The target is a thioredoxin family protein from Sphingobacterium.

Target sequence: MKPFRKYLWNILALVFFSCQGEASYDAPQKVSIEPALSDYEFIDIAGARHLLNDVKAENKLLIFYDPEGLQSQQQIAEMKKSTQLADLIKEERLRVVAICPVGDLNDWNTYKNTIPAQWINGFDIKGEASKKEFFAIKSYPTLLLINENNELLKRDADFQSLLLALDK

Starting nanobody, numbered sequentially along the chain: QVQLVESGGGLVQPGGSLRLSCAASGFIVEDNLMYWVRQAPGKGPEWLSHMSQNSGRKKYTDSVKGRFTISRDNAKNTLYLQMNSLKPDDTAVYYCVALLNIDQPVVYWGQGTQVTVSS

Folding the sequences together gives this model.
């Protein structure tokens, strides 16, 4: 069985991740851990299936975007200019996961080159993203900062505010 | 040189109609994403409409759906917004916006045209 497990330590689980020695001796008085999105699936440009939980990183910046959306493209362009973001990616402290949950595959594929090769570019093939309360998608783009266990760190429309949360 | 020139704004009574035009030069309207955006007094810009590039599907924000119609005339290189059943809340400066160069997007805005809906 596998069991390794759901109880990996988490830098931002302030009440959860204090146990150092033995993994089974975790933090019993911790606030409940928010649900991981281990079953959320997307496909990449080559059509390969991925689970969000299989994207390994200290932190993940999710952007749900409309490839034809003016505001989405403006946000992507701003993020592409950010030297702070580029440095975090180069240092392997952050991965960007850009997911298109709208339109069809042809529209998404037409704009594939607007997403840098260093980011993950995915399509919400099963249509699940807008149904997940955790994502709370109300408009595009929607940005979330999550930790390695897919627990929410911060939600904000302001990309710079999300990066500042990593400094704390 | 990329230019976008809006026209067709003005003063209209509630329930009236206006047709906005956006004459484009320096690029082909048919080949690029074109948007209508408005900015009401004291508010941020609001996307209203665009056409999907591959399918030509027309997309609208909920507040204008059924009242506004986006279209283009490729021979004139011109984008249009037909606005019907206008309401006081539609009062804004209306902008034509183009997104060029998909790989390295550059966004161009027109100067805007004022639409005022008042009794």
């Amino acid at each position: 069985m596998k069991p390794f497990r759901k109880y990996l330590w988490n830098i931002l689980a302030l009440v959860f991740f204090s146990c150092q020695g033995e993994a089974s001796y975790d933090a019993p008085q911790k606030v409940s851990i928010e649900p991981a999105l281990s079953d959320y699936e997307f496909i990449d440009i080559a059509g390969a299936r991925h689970l969000l939980n299989d994207v390994k990183a200290e932190n993940k910046l999710l952007i749900f975007y409309d490839p034809e959306g003016l505001q989405s493209q403006q946000q992507i362009a701003e993020m592409k200019k950010s030297t702070q973001l580029a440095d975090l990616i180069k240092e392997e402290r952050l991965r960007v996961v850009a997911i298109c949950p709208v339109g069809d595959l042809n529209d998404w594929n037409t704009y594939k080159n607007t997403i840098p090769a260093q980011w993950i570019n995915g399509f919400d093939i099963k249509g699940e993203a807008s149904k997940k309360e955790f994502f709370a998608i109300k408009s595009y783009p929607t940005l979330l900062l999550i930790n390695e266990n897919n627990e929410l760190l911060k939600r904000d429309a302001d990309f710079q505010s999300l990066l500042l949360a990593l400094d704390k | 040189q990329v230019q976008l020139v809006e026209s067709g704004g003005g003063l209209v009574q509630p329930g009236g109609s206006l047709r906005l035009s956006c004459a484009a030069s320096g690029f082909i309207v048919e080949d690029n994403l074109m948007y209508w955006v408005r900015q009401a007094p004291g508010k941020g810009p609001e996307w209203l409409s665009h056409m999907s590039q591959n399918s030509g599907r027309k997309k609208y924000t909920d507040s204008v759906k059924g009242r506004f119609t986006i279209s283009r005339d490729n021979a004139k290189n011109t984008l249009y917004l037909q606005m019907n059943s206008l309401k006081p809340d539609d009062t804004a400066v209306y902008y034509c916006v183009a997104l060029l160069n998909i790989d390295q997007p550059v966004v161009y805005w027109g100067q805007g045209t004022q639409v005022t809906v008042s009794s």

All structures and binding outcomes here are computed predictions, and none comes from an experiment.

## Step 1: Positions 33 and 107

Problem: The starting nanobody is the first reference, the design to beat. Its L33 in CDR1 rests against target E68 and Y111, and its V107 in CDR3 against target L70. What follows from L to Y at position 33 and V to L at position 107?

Solution: The variant is predicted to bind far worse, with no reliable pose. Tyrosine may crowd the site, though either mutation could be responsible.

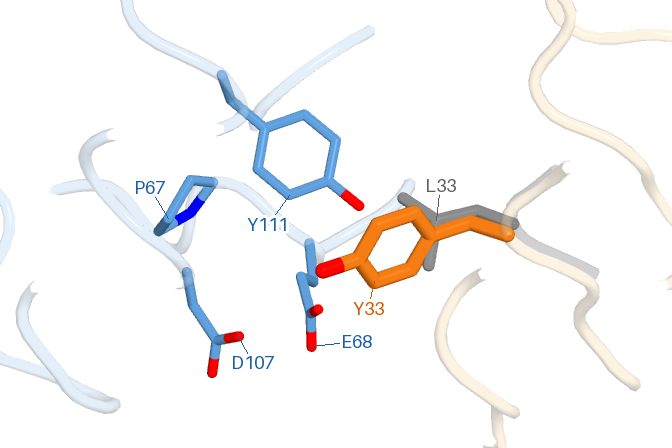
L to Y at position 33 near target E68 and Y111, overlaid on the reference pose, with the old side chain gray, the new one orange and target residues blue. In every panel, a dashed line is a polar contact in that particular model; the description keeps to bonds found in a majority of the models.

## Step 2: Positions 33 and 53

Problem: Beside binder L33, Q53 in CDR2 hydrogen-bonds to target Y111 and, through its backbone, to E68. What about L to V at position 33 and Q to L at position 53?

Solution: Predicted binding is about the same, so the reference stays. V33 touches only E68, L53 keeps just the backbone bond, and binder K59 loses its salt bridge to E68. The lost contacts appear dispensable.

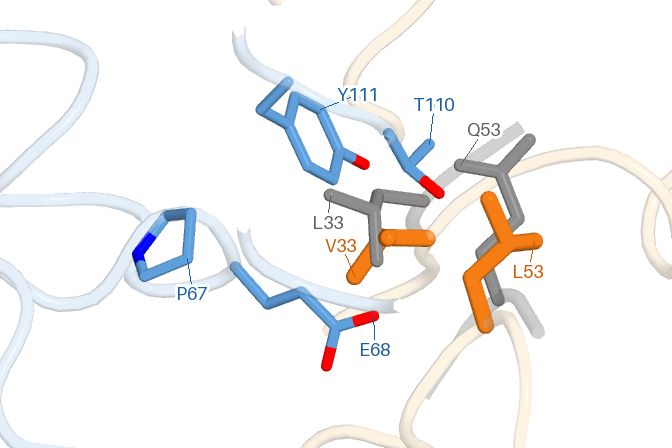
L to V at position 33 and Q to L at position 53, near target E68 and Y111.

## Step 3: Positions 33, 50 and 54

Problem: Like L33, binder H50 lies against target E68, and it also hydrogen-bonds to it. Binder N54 bonds to target T110 and the N106 backbone. How do L to M at position 33, H to I at position 50 and N to Y at position 54 fare?

Solution: The modelled interface deteriorates sharply, leaving no dependable pose. Isoleucine cannot hydrogen-bond to the E68 carboxylate, one plausible cause among these mutations.

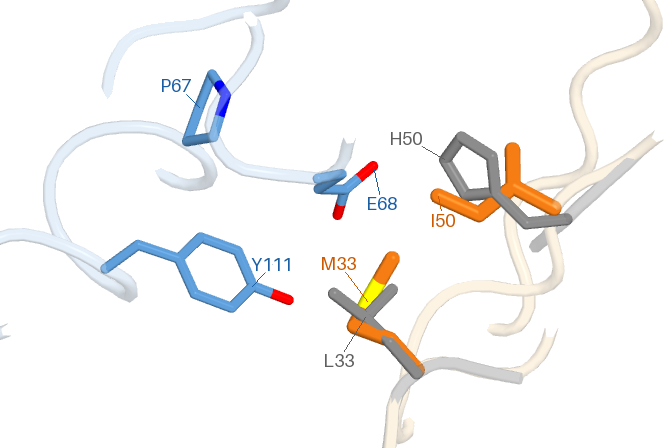
L to M at position 33 and H to I at position 50, overlaid on the reference pose near target E68 and Y111.

## Step 4: Positions 35, 52 and 105

Problem: Binder Y35 hydrogen-bonds to the target's E68 backbone and covers G69 and L70. Binder S52 bonds to E68, while P105 grazes target Q73, K80 and T114. What happens with Y to K at position 35, S to I at position 52 and P to K at position 105?

Solution: This is a poorer predicted binder, and its placement is uncertain. Losing the aromatic ring and the serine hydroxyl may both matter.

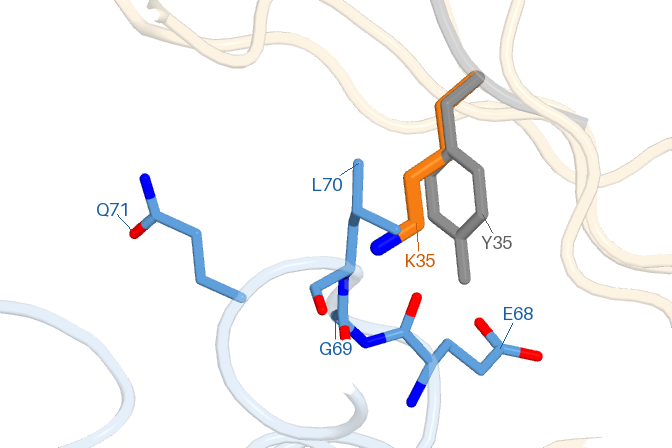
Y to K at position 35, overlaid on the reference pose near target E68, G69 and L70.

## Step 5: Position 35

Problem: Binder Y35 spans target E68, G69 and L70. What does Y to N at position 35 do alone?

Solution: By the model, the variant is far less likely to bind, and no pose is convincing. Asparagine is probably too short and polar to both reach the E68 backbone and cover L70.

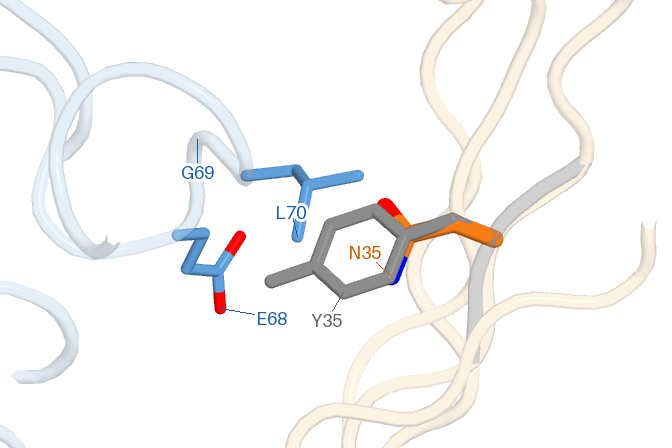
Y to N at position 35, overlaid on the reference pose near target E68, G69 and L70.

## Step 6: Position 103

Problem: Binder D103 in CDR3 touches and hydrogen-bonds to target N113. Does D to E at position 103 matter?

Solution: The modelled interface is about as good, and the reference stands. In a shifted pose, E103 still touches N113 and its backbone bonds to target K80, while binder Q53 loses its backbone bond to E68. Gains and losses seem to cancel.

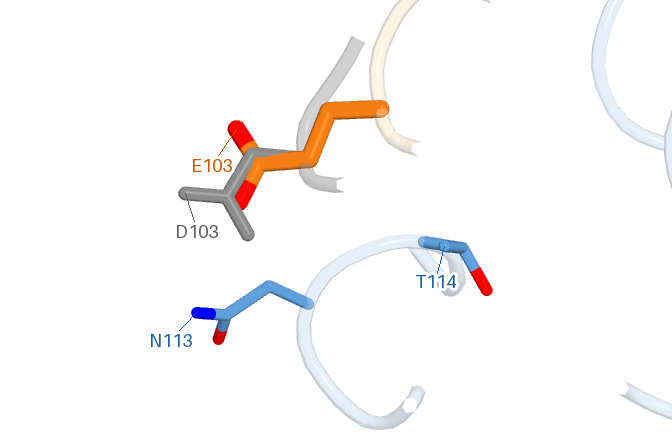
D to E at position 103, near target N113 and T114.

## Step 7: Positions 33 and 103

Problem: Binder L33 contacts target E68 and Y111, and binder D103 contacts N113. What comes of L to F at position 33 and D to Q at position 103?

Solution: The pair is predicted to bind worse. F33 keeps the same neighbors, but the pose moves and Q103 trades N113 for a backbone bond to target K80. Binder Q53 loses its hydrogen bonds, though I102 and P105 gain contact with target Q73 and A77, respectively. The bulky ring may displace CDR2, but its effect is not isolated.

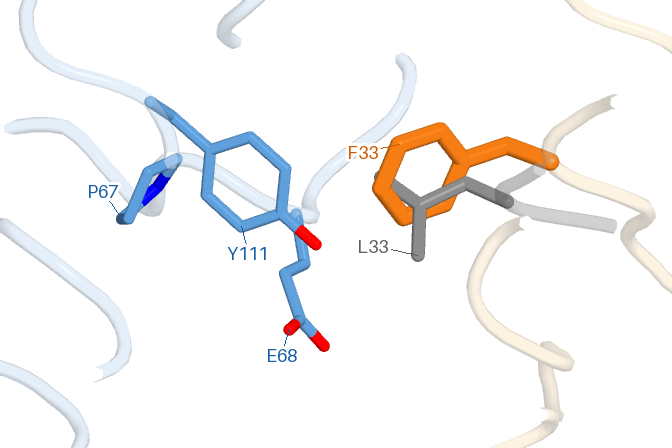
L to F at position 33, near target P67, E68 and Y111.

## Step 8: Positions 54, 57 and 102

Problem: Binder N54 bonds to target N106 and T110, R57 forms salt bridges with target D104 and D107, and I102 leans on target Y111. What about N to Y at position 54, R to S at position 57 and I to H at position 102?

Solution: Predicted binding hardly changes, and the reference is retained. The pose shifts, with Y54 lying against N106 and T110, H102 against Y111, and S57 making no lasting contact. Binder D103 gains a backbone bond to K80. The R57 salt bridges thus look replaceable, and Y54 alone is unlikely to explain step 3.

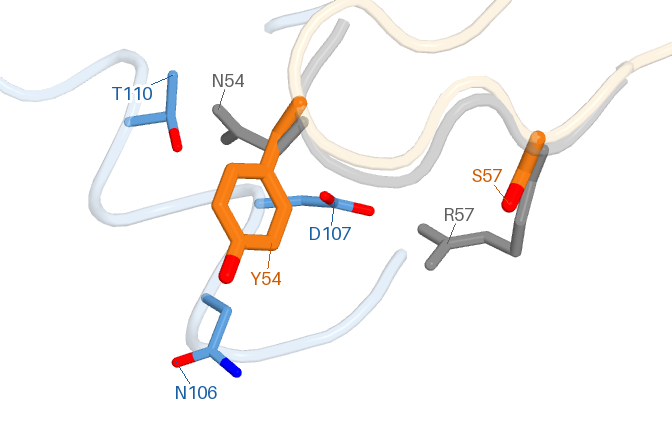
N to Y at position 54 and R to S at position 57 near target N106, D107 and T110, with the old binder overlaid on the new pose.

## Step 9: Positions 52 and 57

Problem: Binder S52 and R57 engage the acidic patch of target E68, D104 and D107. How does it receive S to D at position 52 and R to Y at position 57?

Solution: The result is a much poorer predicted binder with no trustworthy pose. Since step 8 tolerates losing R57, repulsion between D52 and E68 is the likelier cause, though tyrosine's bulk may contribute.

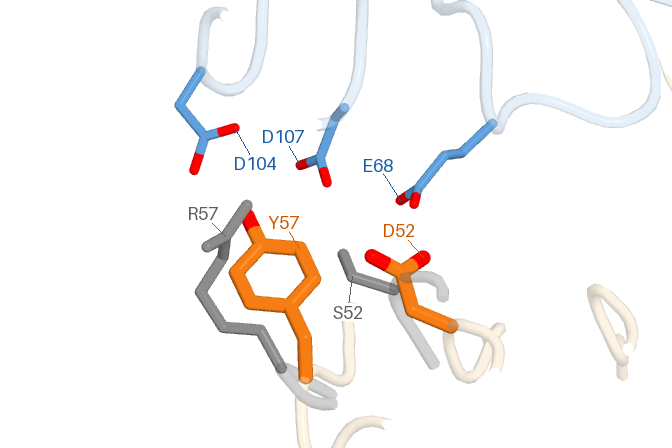
S to D at position 52 and R to Y at position 57, overlaid on the reference pose near target E68, D104 and D107.

## Step 10: Positions 57, 99 and 103

Problem: Binder R57 pairs with target D104 and D107, L99 touches target Q73, and D103 bonds to target N113. What follows from R to I at position 57, L to Y at position 99 and D to I at position 103?

Solution: The variant is predicted to bind far worse, and the model cannot place it reliably. Greasy side chains facing polar partners, or crowding at position 99, could be responsible.

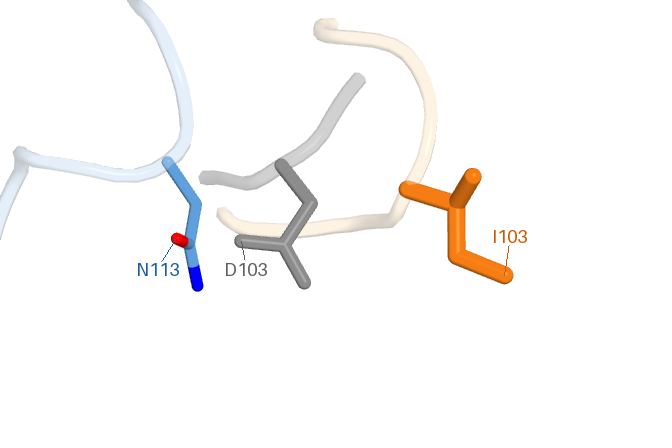
D to I at position 103, overlaid on the reference pose near target N113.

## Step 11: Positions 30, 53 and 104

Problem: Binder E30 and Q104 have no stable target contacts, while Q53 bonds to target E68 and Y111. What do E to R at position 30, Q to P at position 53 and Q to D at position 104 bring?

Solution: The modelled interface improves, and this becomes the reference. In a shifted pose, binder D104 forms a salt bridge with target K80, P53 brushes Y111, and R30 has no steady partner. Binder R57 replaces K59 in pairing with E68. The new charge pair at K80 may help, but no mutation is isolated.

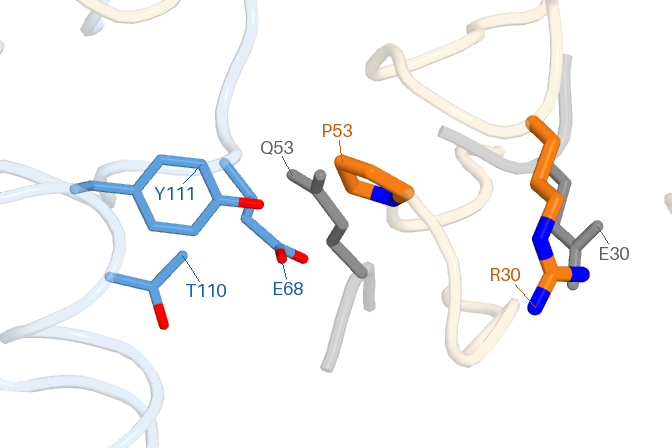
Q to P at position 53 and E to R at position 30, with target E68, T110 and Y111.

## Step 12: Position 102

Problem: Binder I102 now sits against target T110 and Y111. What does I to D at position 102 do?

Solution: It is predicted to bind better and is carried forward. The D102 backbone bonds to target N113, binder N101 bonds to the T110 backbone, and binder P105 settles against N113 and T114. The benefit seems to come from CDR3 reseating itself rather than from a partner for the carboxylate.

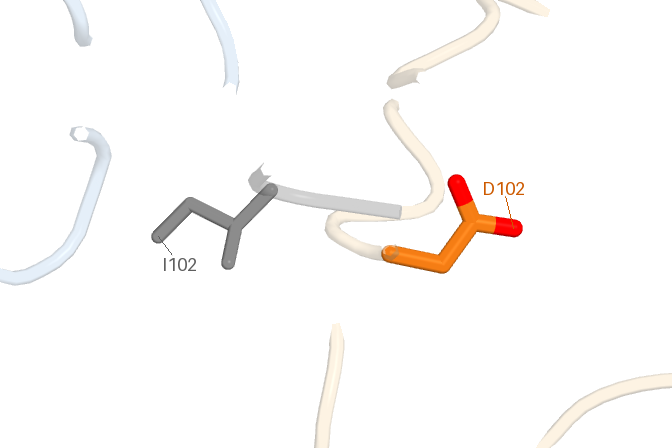
I to D at position 102, with the old binder overlaid on the new pose and no target residue near enough to draw.

## Step 13: Positions 106 and 107

Problem: Binder V106 makes no lasting contact, and V107 touches target L70. How do V to A at position 106 and V to I at position 107 fare?

Solution: The variant is a better predicted binder and takes over as the reference. A106 also lacks a partner, but I107 reaches target L70, Q73 and Q74. Wider packing on this helix probably outweighs losing binder D102's bond to N113 and binder D104's bridge to K80.

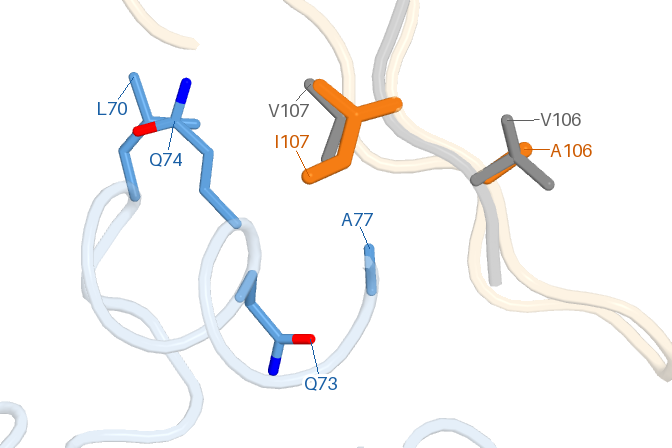
V to I at position 107 and V to A at position 106, with target L70, Q73, Q74 and A77.

## Step 14: Positions 52, 100 and 101

Problem: Binder S52 bonds to target E68, L100 has no steady contact, and N101 touches target Y111 and bonds to the T110 backbone. What about S to K at position 52, L to V at position 100 and N to L at position 101?

Solution: By the model, this design is more likely to bind, making it the new reference. K52 bridges to target E68 and D107 as binder R57 releases E68. L101 lies against Y111, and V100 stays free. The contacts lost in step 13 return, and the binder's P105 backbone bonds to K80. A positive charge plausibly suits the acidic patch, although the mutations share the credit.

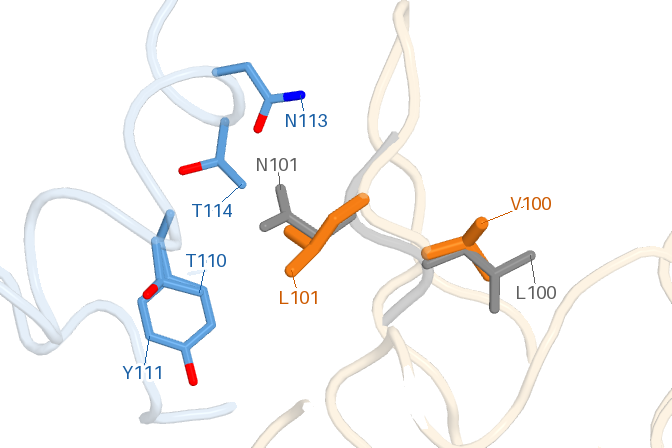
N to L at position 101 and L to V at position 100, with target T110, Y111, N113 and T114.

## Step 15: Positions 35, 99 and 101

Problem: Binder Y35 holds the target's E68 backbone and L70, L99 touches target Q73 and T114, and L101 touches Y111. What follows from Y to W at position 35, L to Y at position 99 and L to R at position 101?

Solution: The modelled interface deteriorates greatly, so the reference stays. W35 keeps the backbone bond and spreads over E68, G69, L70 and Q73, while Y99 adds hydrogen bonds to T114. R101 leaves Y111 for the T110 backbone, and binder V97 and P105 lose touch with L70 and T114, respectively. The larger side chains may disturb neighboring packing, but the contacts do not fully explain so large a drop.

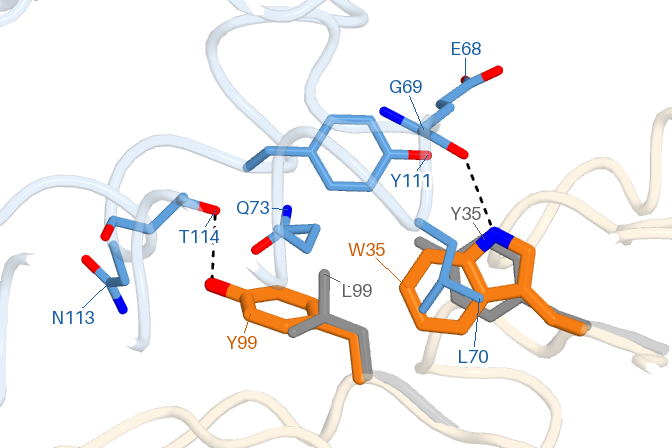
Y to W at position 35 and L to Y at position 99, with target E68, L70, Q73 and T114 among the residues drawn.

## What the target wants

The best design comes from step 14 and carries the mutations of steps 11 through 14. It is predicted to bind far better than the start, with a confidently modelled interface.

Final sequence: QVQLVESGGGLVQPGGSLRLSCAASGFIVRDNLMYWVRQAPGKGPEWLSHMKPNSGRKKYTDSVKGRFTISRDNAKNTLYLQMNSLKPDDTAVYYCVALVLDDDPAIYWGQGTQVTVSS

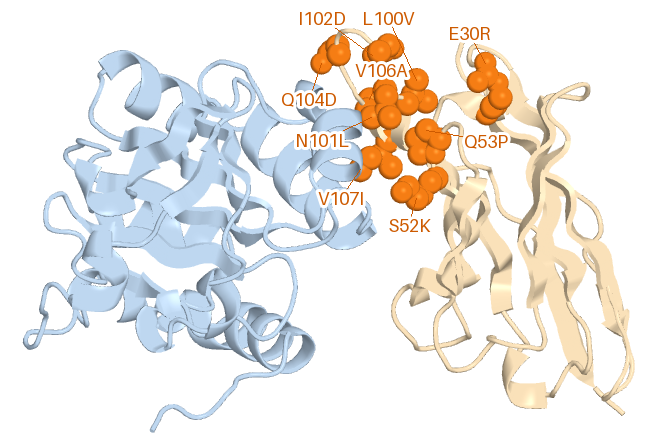
The final complex, with the target pale blue, the binder pale orange and the side chains that differ from the start as orange spheres.

The predictions favor surrounding the target's loop residue E68 with hydrogen-bond donors and positive charge: binder Y35 for its backbone, H50 as a polar partner, and K52 bridging to both E68 and D107. Tyrosine at position 35 has the clearest support, since every variant replacing it is a poorer predicted binder.

On the target's helices, they favor moderately sized nonpolar side chains: binder L33, P53 and L101 against Y111, V97 and I107 against L70, and L99 against Q73 and T114. In CDR3, they also favor aspartate at position 102, whose backbone meets target N113, and an acid at position 104 to pair with target K80, with P105 packed alongside.

They disfavor an acidic or greasy residue at binder position 52 and aromatic bulk at positions 33 and 99, though these warnings rest on combined mutations. Extra contacts alone do not ensure better predicted binding.